Our starting design is a 64-residue minibinder that rests two helices against a putative NrdI-like protein from Streptococcus pneumoniae. Every structure and outcome here is a computed prediction, untested by experiment.

The target: MKTISLVYISLSGNTESFVTRLKDYLLSQYKRIEVQKIHIKDLVKEGKNFYEMDHPYVAFLPTYLEGGNGVDNGDVEILTTPVGDFIAYGNNASKCFGVVGSGNRNFNNQYCLTAKQYSQRFGFPVLADFEMRGMLEDIKHVAAIIADLYELEKEN

The starting binder: MAKKLTKQQKQEKALQGYHSIVNILEQAGIKLKKQYGDPEFDKEYAKSIKELKKIGDKLDKLVQ

This is the structural model for those sequences.
Amino acid sequence: MKTISLVYISLSGNTESFVTRLKDYLLSQYKRIEVQKIHIKDLVKEGKNFYEMDHPYVAFLPTYLEGGNGVDNGDVEILTTPVGDFIAYGNNASKCFGVVGSGNRNFNNQYCLTAKQYSQRFGFPVLADFEMRGMLEDIKHVAAIIADLYELEKEN
Amino acid sequence: MAKKLTKQQKQEKALQGYHSIVNILEQAGIKLKKQYGDPEFDKEYAKSIKELKKIGDKLDKLVQ
Repeated sequence: MKTISLVYISLSGNTESFVTRLKDYLLSQYKRIEVQKIHIKDLVKEGKNFYEMDHPYVAFLPTYLEGGNGVDNGDVEILTTPVGDFIAYGNNASKCFGVVGSGNRNFNNQYCLTAKQYSQRFGFPVLADFEMRGMLEDIKHVAAIIADLYELEKEN
Repeated sequence: MAKKLTKQQKQEKALQGYHSIVNILEQAGIKLKKQYGDPEFDKEYAKSIKELKKIGDKLDKLVQ
């Protein structure tokens, strides 16, 4: 039994949609797995303490920035900073396989910049990126990356 | 790559465009709130964005 943890924050429903569909797809394709969704905004809203992960996880981050233009280091993360606080808590950074970024290509150099900032801050890779809610091909792509990272066994 | 897209892929691309436009409007609202902080405008603008997201949710269900 492998436990996959998807740590995310969703502000407008886009990341929630992606992560929910990703969970369903993983459960349909791989055997002897559990998939946990950890929505950081819910932890903060309920006043719950952060905790140390006891197994690896993948982080999902939309892109909300103020200032900057994506080029000159003036881009400041807003609204999603609790994910960074969770990753920084205890040993959690060492348990993260990496981050999947989401954004809007209409913002040019700012596309998925928060995920890149996290990769630089914490040292883990940007595993993938997708636009908005993601398409089925994005779900399949990220699922394959997760399957390799967790060494999952396909359903017959 | 001149690969023929399926019906589902064409619908997904259209909806991705829809969600991208809604996101542009949402980000503009965040900037306006930071720059001016007009409570009545910000409240009504946020309500409008929420309705656009609900429309997007309905459309997404029709593809899948």

The first helix makes most of the contacts. Binder Glu12, Lys13, Gln16 and His19 lie along the target stretch from Glu131 to Leu136. Binder Ser20, Asn23 and Ile24 meet the target loop carrying Asn104 and Phe107, while binder Glu26, Gln27 and Ile30 gather around target Tyr64. From the second helix, Asp57 and Asp60 form salt bridges with target Arg133. Each variant mutates the best binder so far, which we call the current lead.

Compared with the starting design, does mutating histidine 19 to glutamine and isoleucine 30 to tyrosine improve binding?

Result: No, predicted binding declines. Binder His19 lies against target Met132 and Arg133, whereas glutamine keeps only Met132, and binder Asp57 loses its salt bridge to Arg133. Binder Tyr30 retains target Tyr64 and adds Leu79. Losing a flat ring beside the arginine may be the cost, though the two mutations are not separated here. We keep the starting design.

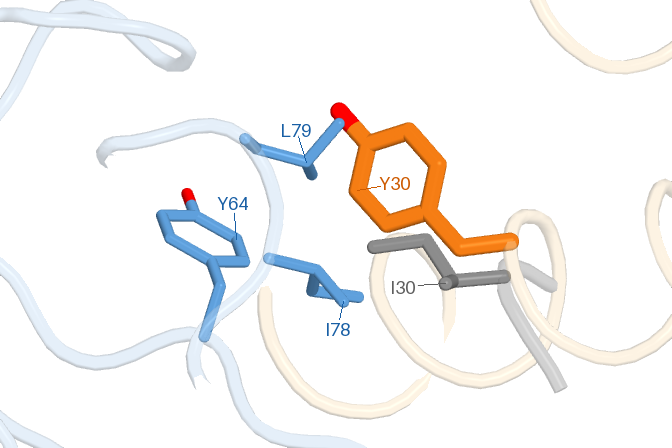
Isoleucine 30 to tyrosine, with the old side chain gray, the new one orange, and target Tyr64, Ile78 and Leu79 blue. Only one of the repeated predictions is pictured each time, with dashes for its possible hydrogen bonds; only those that persist from model to model count as bonds in the text.

Does a variant with histidine 19 to phenylalanine, asparagine 23 to leucine, lysine 34 to histidine and aspartate 57 to tyrosine gain or lose affinity?

Result: It loses a great deal of predicted affinity. The binder can no longer be placed reliably, so only the old contacts can guide us. Binder Asn23 hydrogen bonds to target Asn104, and binder Lys34 and Asp57 form salt bridges with target Glu66 and Arg133, respectively. Removing these polar partners together plausibly unseats the binder, but no single mutation can be blamed.

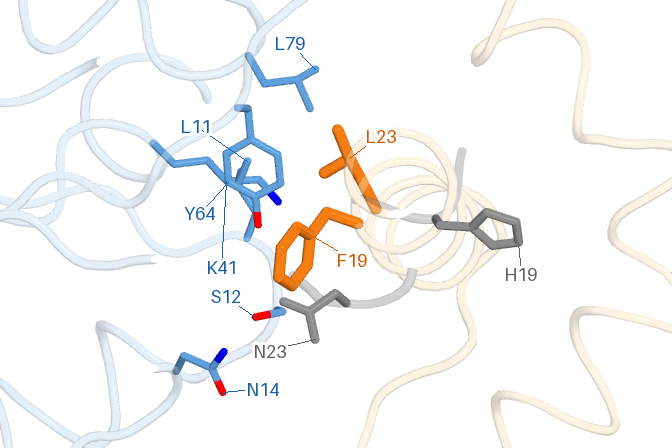
Histidine 19 to phenylalanine and asparagine 23 to leucine, with the old binder overlaid on the new pose, near target Ser12, Asn14 and Tyr64.

Is binding increased, decreased or unchanged by glutamine 9 to asparagine, histidine 19 to aspartate, glutamine 27 to phenylalanine and glycine 56 to tryptophan?

Result: Sharply decreased in the prediction, with no trustworthy pose. In the current lead, Gln27 hydrogen bonds to the backbone of target Thr63, which a phenylalanine side chain cannot do. Aspartate removes the ring at binder position 19, and tryptophan adds bulk where binder Gly56 just grazes target Arg133. Any of these could contribute.

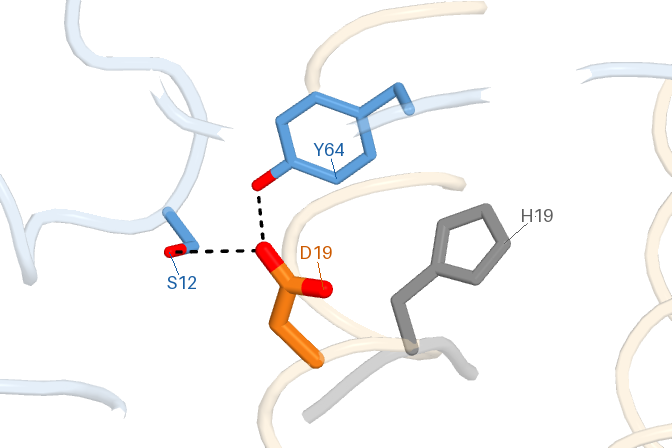
Histidine 19 to aspartate, with the old binder overlaid on the new pose, near target Ser12 and Tyr64.

Does asparagine 23 to aspartate, on its own, affect binding?

Result: It doesn't appear to, as predicted binding is about the same. Aspartate has nearly the shape of asparagine and still accepts hydrogen bonds. It keeps the bond to target Asn104 and the contact with target Met132, and now also nestles against Asn104. Elsewhere, binder Glu26 loses its hydrogen bond to target Tyr64. The starting design remains the current lead.

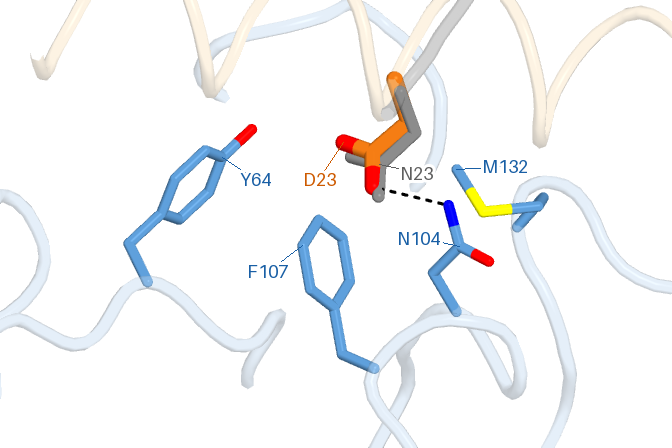
Asparagine 23 to aspartate among target Tyr64, Asn104, Phe107 and Met132.

What happens to complex formation with histidine 19 to phenylalanine and asparagine 23 to aspartate together?

Result: It is predicted to be favoured. Binder Asp23 behaves as it does alone, and Phe19 takes over histidine's contacts with target Met132 and Arg133. Since aspartate alone is neutral, the gain points to phenylalanine, at least in this pairing. Its nonpolar ring probably suits the methionine and the arginine's hydrocarbon stem better than a polar ring does. Both mutations pass into the current lead.

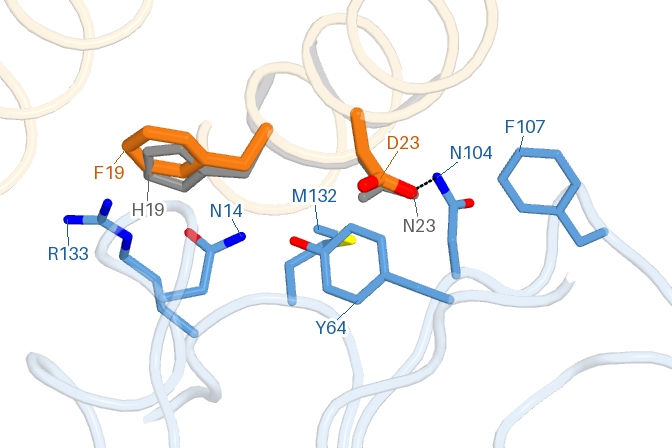
Asparagine 23 to aspartate and histidine 19 to phenylalanine beside target Asn104, Met132 and Arg133.

Does a variant with glutamate 12 to lysine, glutamine 16 to phenylalanine, glutamate 26 to glutamine and glutamine 27 to tyrosine bind better than the current lead?

Result: No, predicted binding declines steeply, and the pose is too uncertain to read. In the current lead, Glu12 hydrogen bonds to the backbone of target Leu136, Gln16 touches target Glu131, Glu26 bonds to target Ser12, and Gln27 fits against target Tyr64 and Phe107. Altered charges and bulky rings may disturb several of these at once. An aromatic at binder position 27 again accompanies a large loss, though never in isolation.

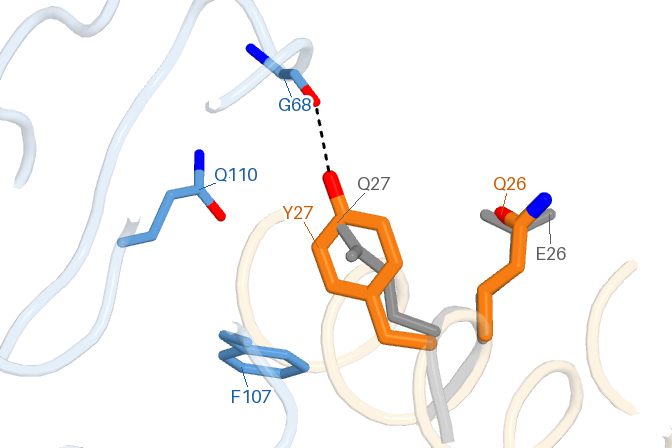
Glutamine 27 to tyrosine and glutamate 26 to glutamine, with the old binder overlaid on the new pose, near target Gly68, Phe107 and Gln110.

Is affinity gained or lost with glutamine 9 to asparagine and isoleucine 30 to tyrosine?

Result: Neither; predicted affinity is conserved, and we keep neither mutation. Binder position 9 only brushes target Met135 and Glu137 either way. Binder Ile30 skims target Leu79 in this lead, and tyrosine settles against target Ile78 without evident benefit. This tolerance suggests that the earlier loss involving Tyr30 owes more to its companion, Gln19.

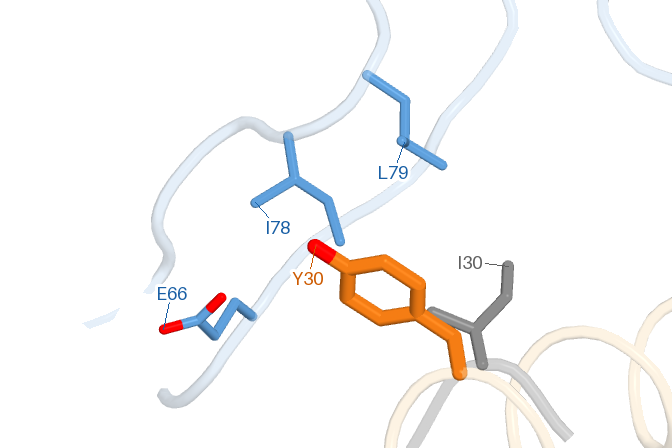
Isoleucine 30 to tyrosine near target Glu66, Ile78 and Leu79.

How would you classify binding after phenylalanine 19 to glutamate and serine 20 to histidine: increased, decreased or unchanged?

Result: Greatly decreased, as modelled. Yet binder Glu19 gains a salt bridge to target Arg133, and binder His20 a hydrogen bond to target Glu131. Meanwhile, binder Glu12 loses its bond to target Leu136, and binder Gln16 shifts from target Glu131 to Met135. Stripping water from a charge beside target Met132 may cost more than the salt bridge repays, and histidine may crowd the place where serine fits.

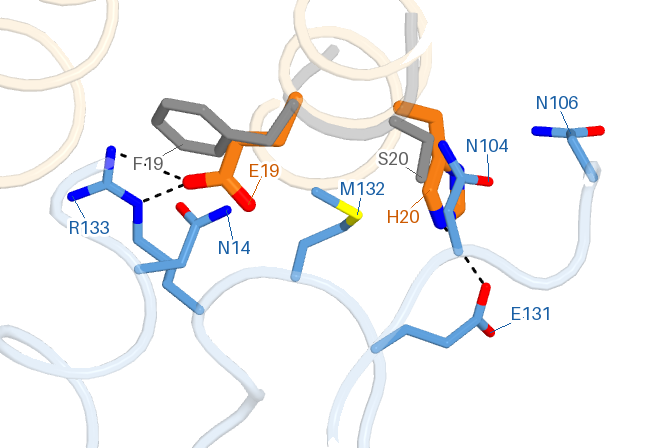
Serine 20 to histidine and phenylalanine 19 to glutamate beside target Asn104, Glu131, Met132 and Arg133.

Does glutamate 12 to tyrosine affect how the binder holds the target?

Result: It seems to: predicted binding weakens. Tyrosine stays against target Met135 but trades the backbone bond at target Leu136 for hydrogen bonds to target Arg21 and the Gly134 backbone. Its neighbours rearrange, with binder Lys13 leaving target Met135 and binder Gln16 leaving target Glu131. New bonds form elsewhere too, but glutamate apparently supports the better overall fit, so it stays.

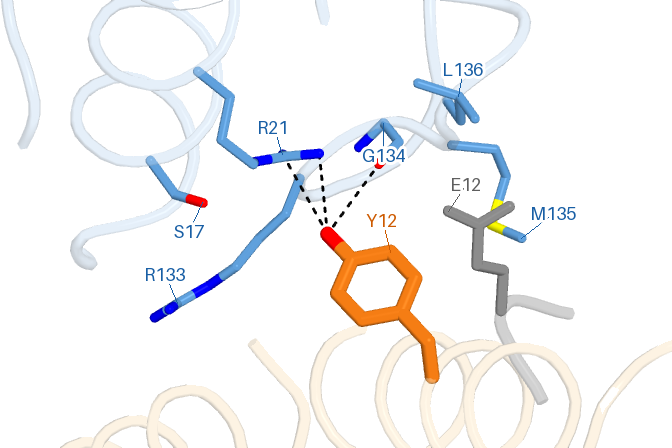
Glutamate 12 to tyrosine near target Arg21, Gly134, Met135 and Leu136.

What would you predict for complex formation with glutamine 16 to asparagine and aspartate 23 to leucine?

Result: It is predicted to be strongly disfavoured. The shorter binder Asn16 leaves target Glu131 for Met132 and the backbone of Arg133 and Gly134. Binder Leu23 adds contact with target Tyr64 and Phe107 but gives up the hydrogen bond to target Asn104. Both variants with Leu23 fare badly, suggesting that Asn104 needs a polar partner, although each carries other mutations.

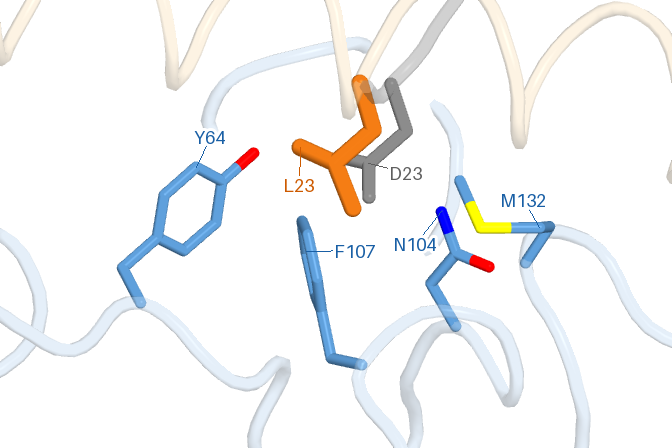
Aspartate 23 to leucine among target Tyr64, Asn104, Phe107 and Met132.

Does binding improve on the current lead with glutamine 16 to arginine, glycine 37 to proline, glutamate 40 to lysine and aspartate 42 to asparagine?

Result: Yes, predicted binding improves slightly. Binder Arg16 keeps glutamine's contact with target Glu131, and its positive charge adds a salt bridge. That is the most visible explanation. The other mutations, in the binder's loop and second helix, make no lasting target contact but could act through its shape or charge. All four are carried forward.

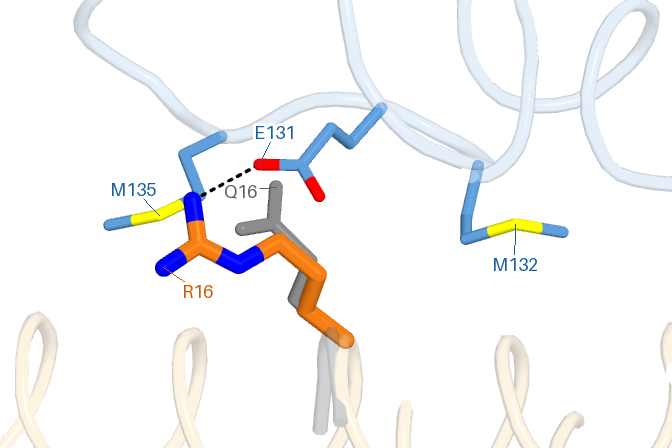
Glutamine 16 to arginine beside target Glu131, Met132 and Met135.

Does the lysine 62 variant, which mutates leucine 62 to lysine, gain or lose affinity?

Result: Neither; computed affinity holds about steady. This position lies near the end of the binder's second helix, where neither side chain engages the target consistently, which probably explains the indifference. The current lead keeps leucine.

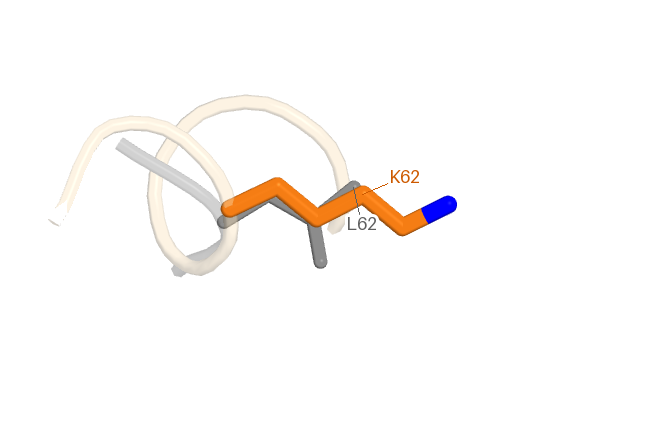
Leucine 62 to lysine, with no target residue close enough to draw.

Do lysine 13 to arginine, arginine 16 to glutamine, phenylalanine 19 to histidine and leucine 62 to lysine leave binding increased, decreased or unchanged?

Result: Decreased, by prediction. Binder position 13 still touches target Met135, and Lys62 is neutral alone, so suspicion falls on the two reversions. Binder Gln16 replaces the salt bridge to target Glu131 with a bond to its backbone, and binder His19 returns a polar ring to target Met132 and Arg133. Binder Ser20 also loses touch with that methionine. The loss agrees with the earlier gains, though we cannot apportion it.

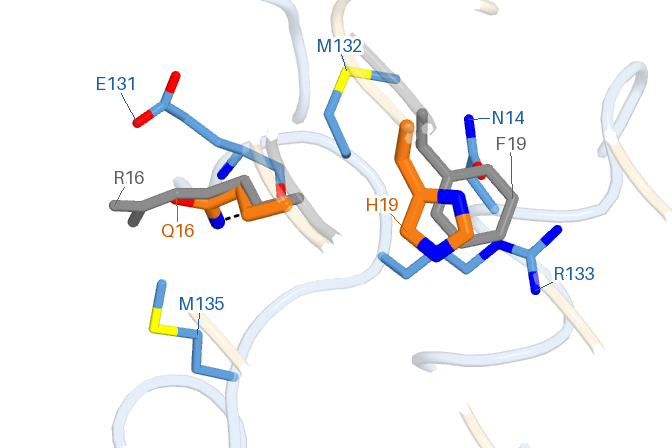
Arginine 16 to glutamine and phenylalanine 19 to histidine beside target Glu131, Met132 and Arg133.

Does tyrosine 36 to aspartate make any difference to binding?

Result: It seems to: modelled binding weakens. Neither residue at this binder loop position makes steady contact with the target, so direct contacts do not explain it. Binder Gln27 does lose its bond to the backbone of target Thr63, and perhaps the tyrosine helps position the first helix. We keep Tyr36.

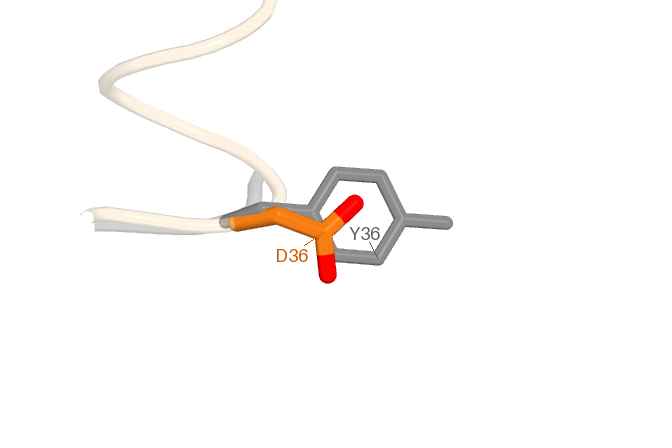
Tyrosine 36 to aspartate, with no target residue near enough to show.

How does complex formation respond to lysine 53 to glutamine?

Result: It is predicted to be slightly favoured. On the binder's second helix, Gln53 still rests against target Ser12 but lacks lysine's hydrogen bond to it. Binder Glu26 also releases Ser12, and instead lies against target Tyr64 and hydrogen bonds to it. The benefit may be indirect, with the removal of a positive charge freeing Glu26 to turn. This mutation joins the current lead.

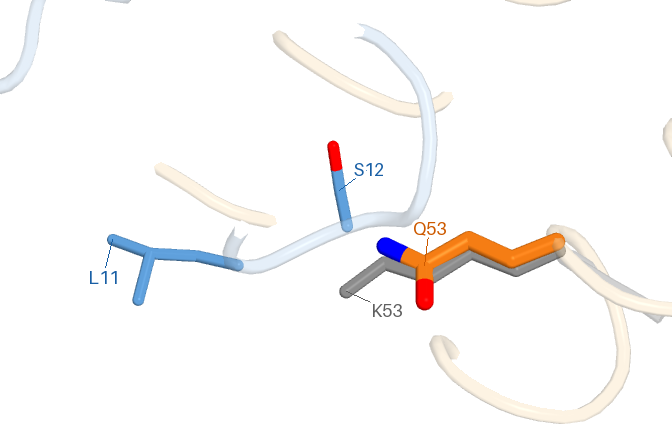
Lysine 53 to glutamine beside target Leu11 and Ser12.

That variant is the best overall. It differs from the start by Arg16, Phe19, Asp23, Pro37, Lys40, Asn42 and Gln53, and is predicted to bind far better, with a confidently modelled interface.

The final binder: MAKKLTKQQKQEKALRGYFSIVDILEQAGIKLKKQYPDPKFNKEYAKSIKELQKIGDKLDKLVQ

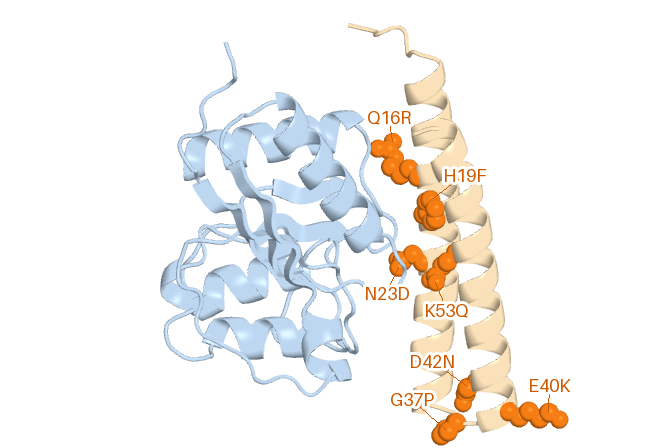
The whole final complex, with the target pale blue, the binder pale orange, and side chains that differ from the start as orange spheres.

So what does this target want from a binder? The predictions favour a helix with a nonpolar aromatic ring at position 19 against target Met132 and Arg133, glutamate at 12 for the backbone of target Leu136, and probably a long, positive side chain at 16 for target Glu131. Around target Asn104, they lean towards a small residue at binder position 20 and a compact hydrogen bond acceptor at 23. The best design also keeps Ile24 against target Phe107, polar Glu26 and Gln27 at target Tyr64, Lys34 opposite target Glu66, and Asp57 and Asp60 opposite target Arg133, although none is tested alone. Neutral glutamine has a slight edge over lysine at binder position 53.

The predictions disfavour tyrosine at binder position 12 and aspartate in place of the loop's Tyr36. Less certainly, because the mutations come in groups, they argue against an acid at 19, histidine at 20, leucine at 23 and aromatics at 27. Several variants gain contacts and still lose predicted affinity, so the favoured approach is to refine the chemistry of existing contacts while preserving the hydrogen bonds to target Asn104 and Leu136.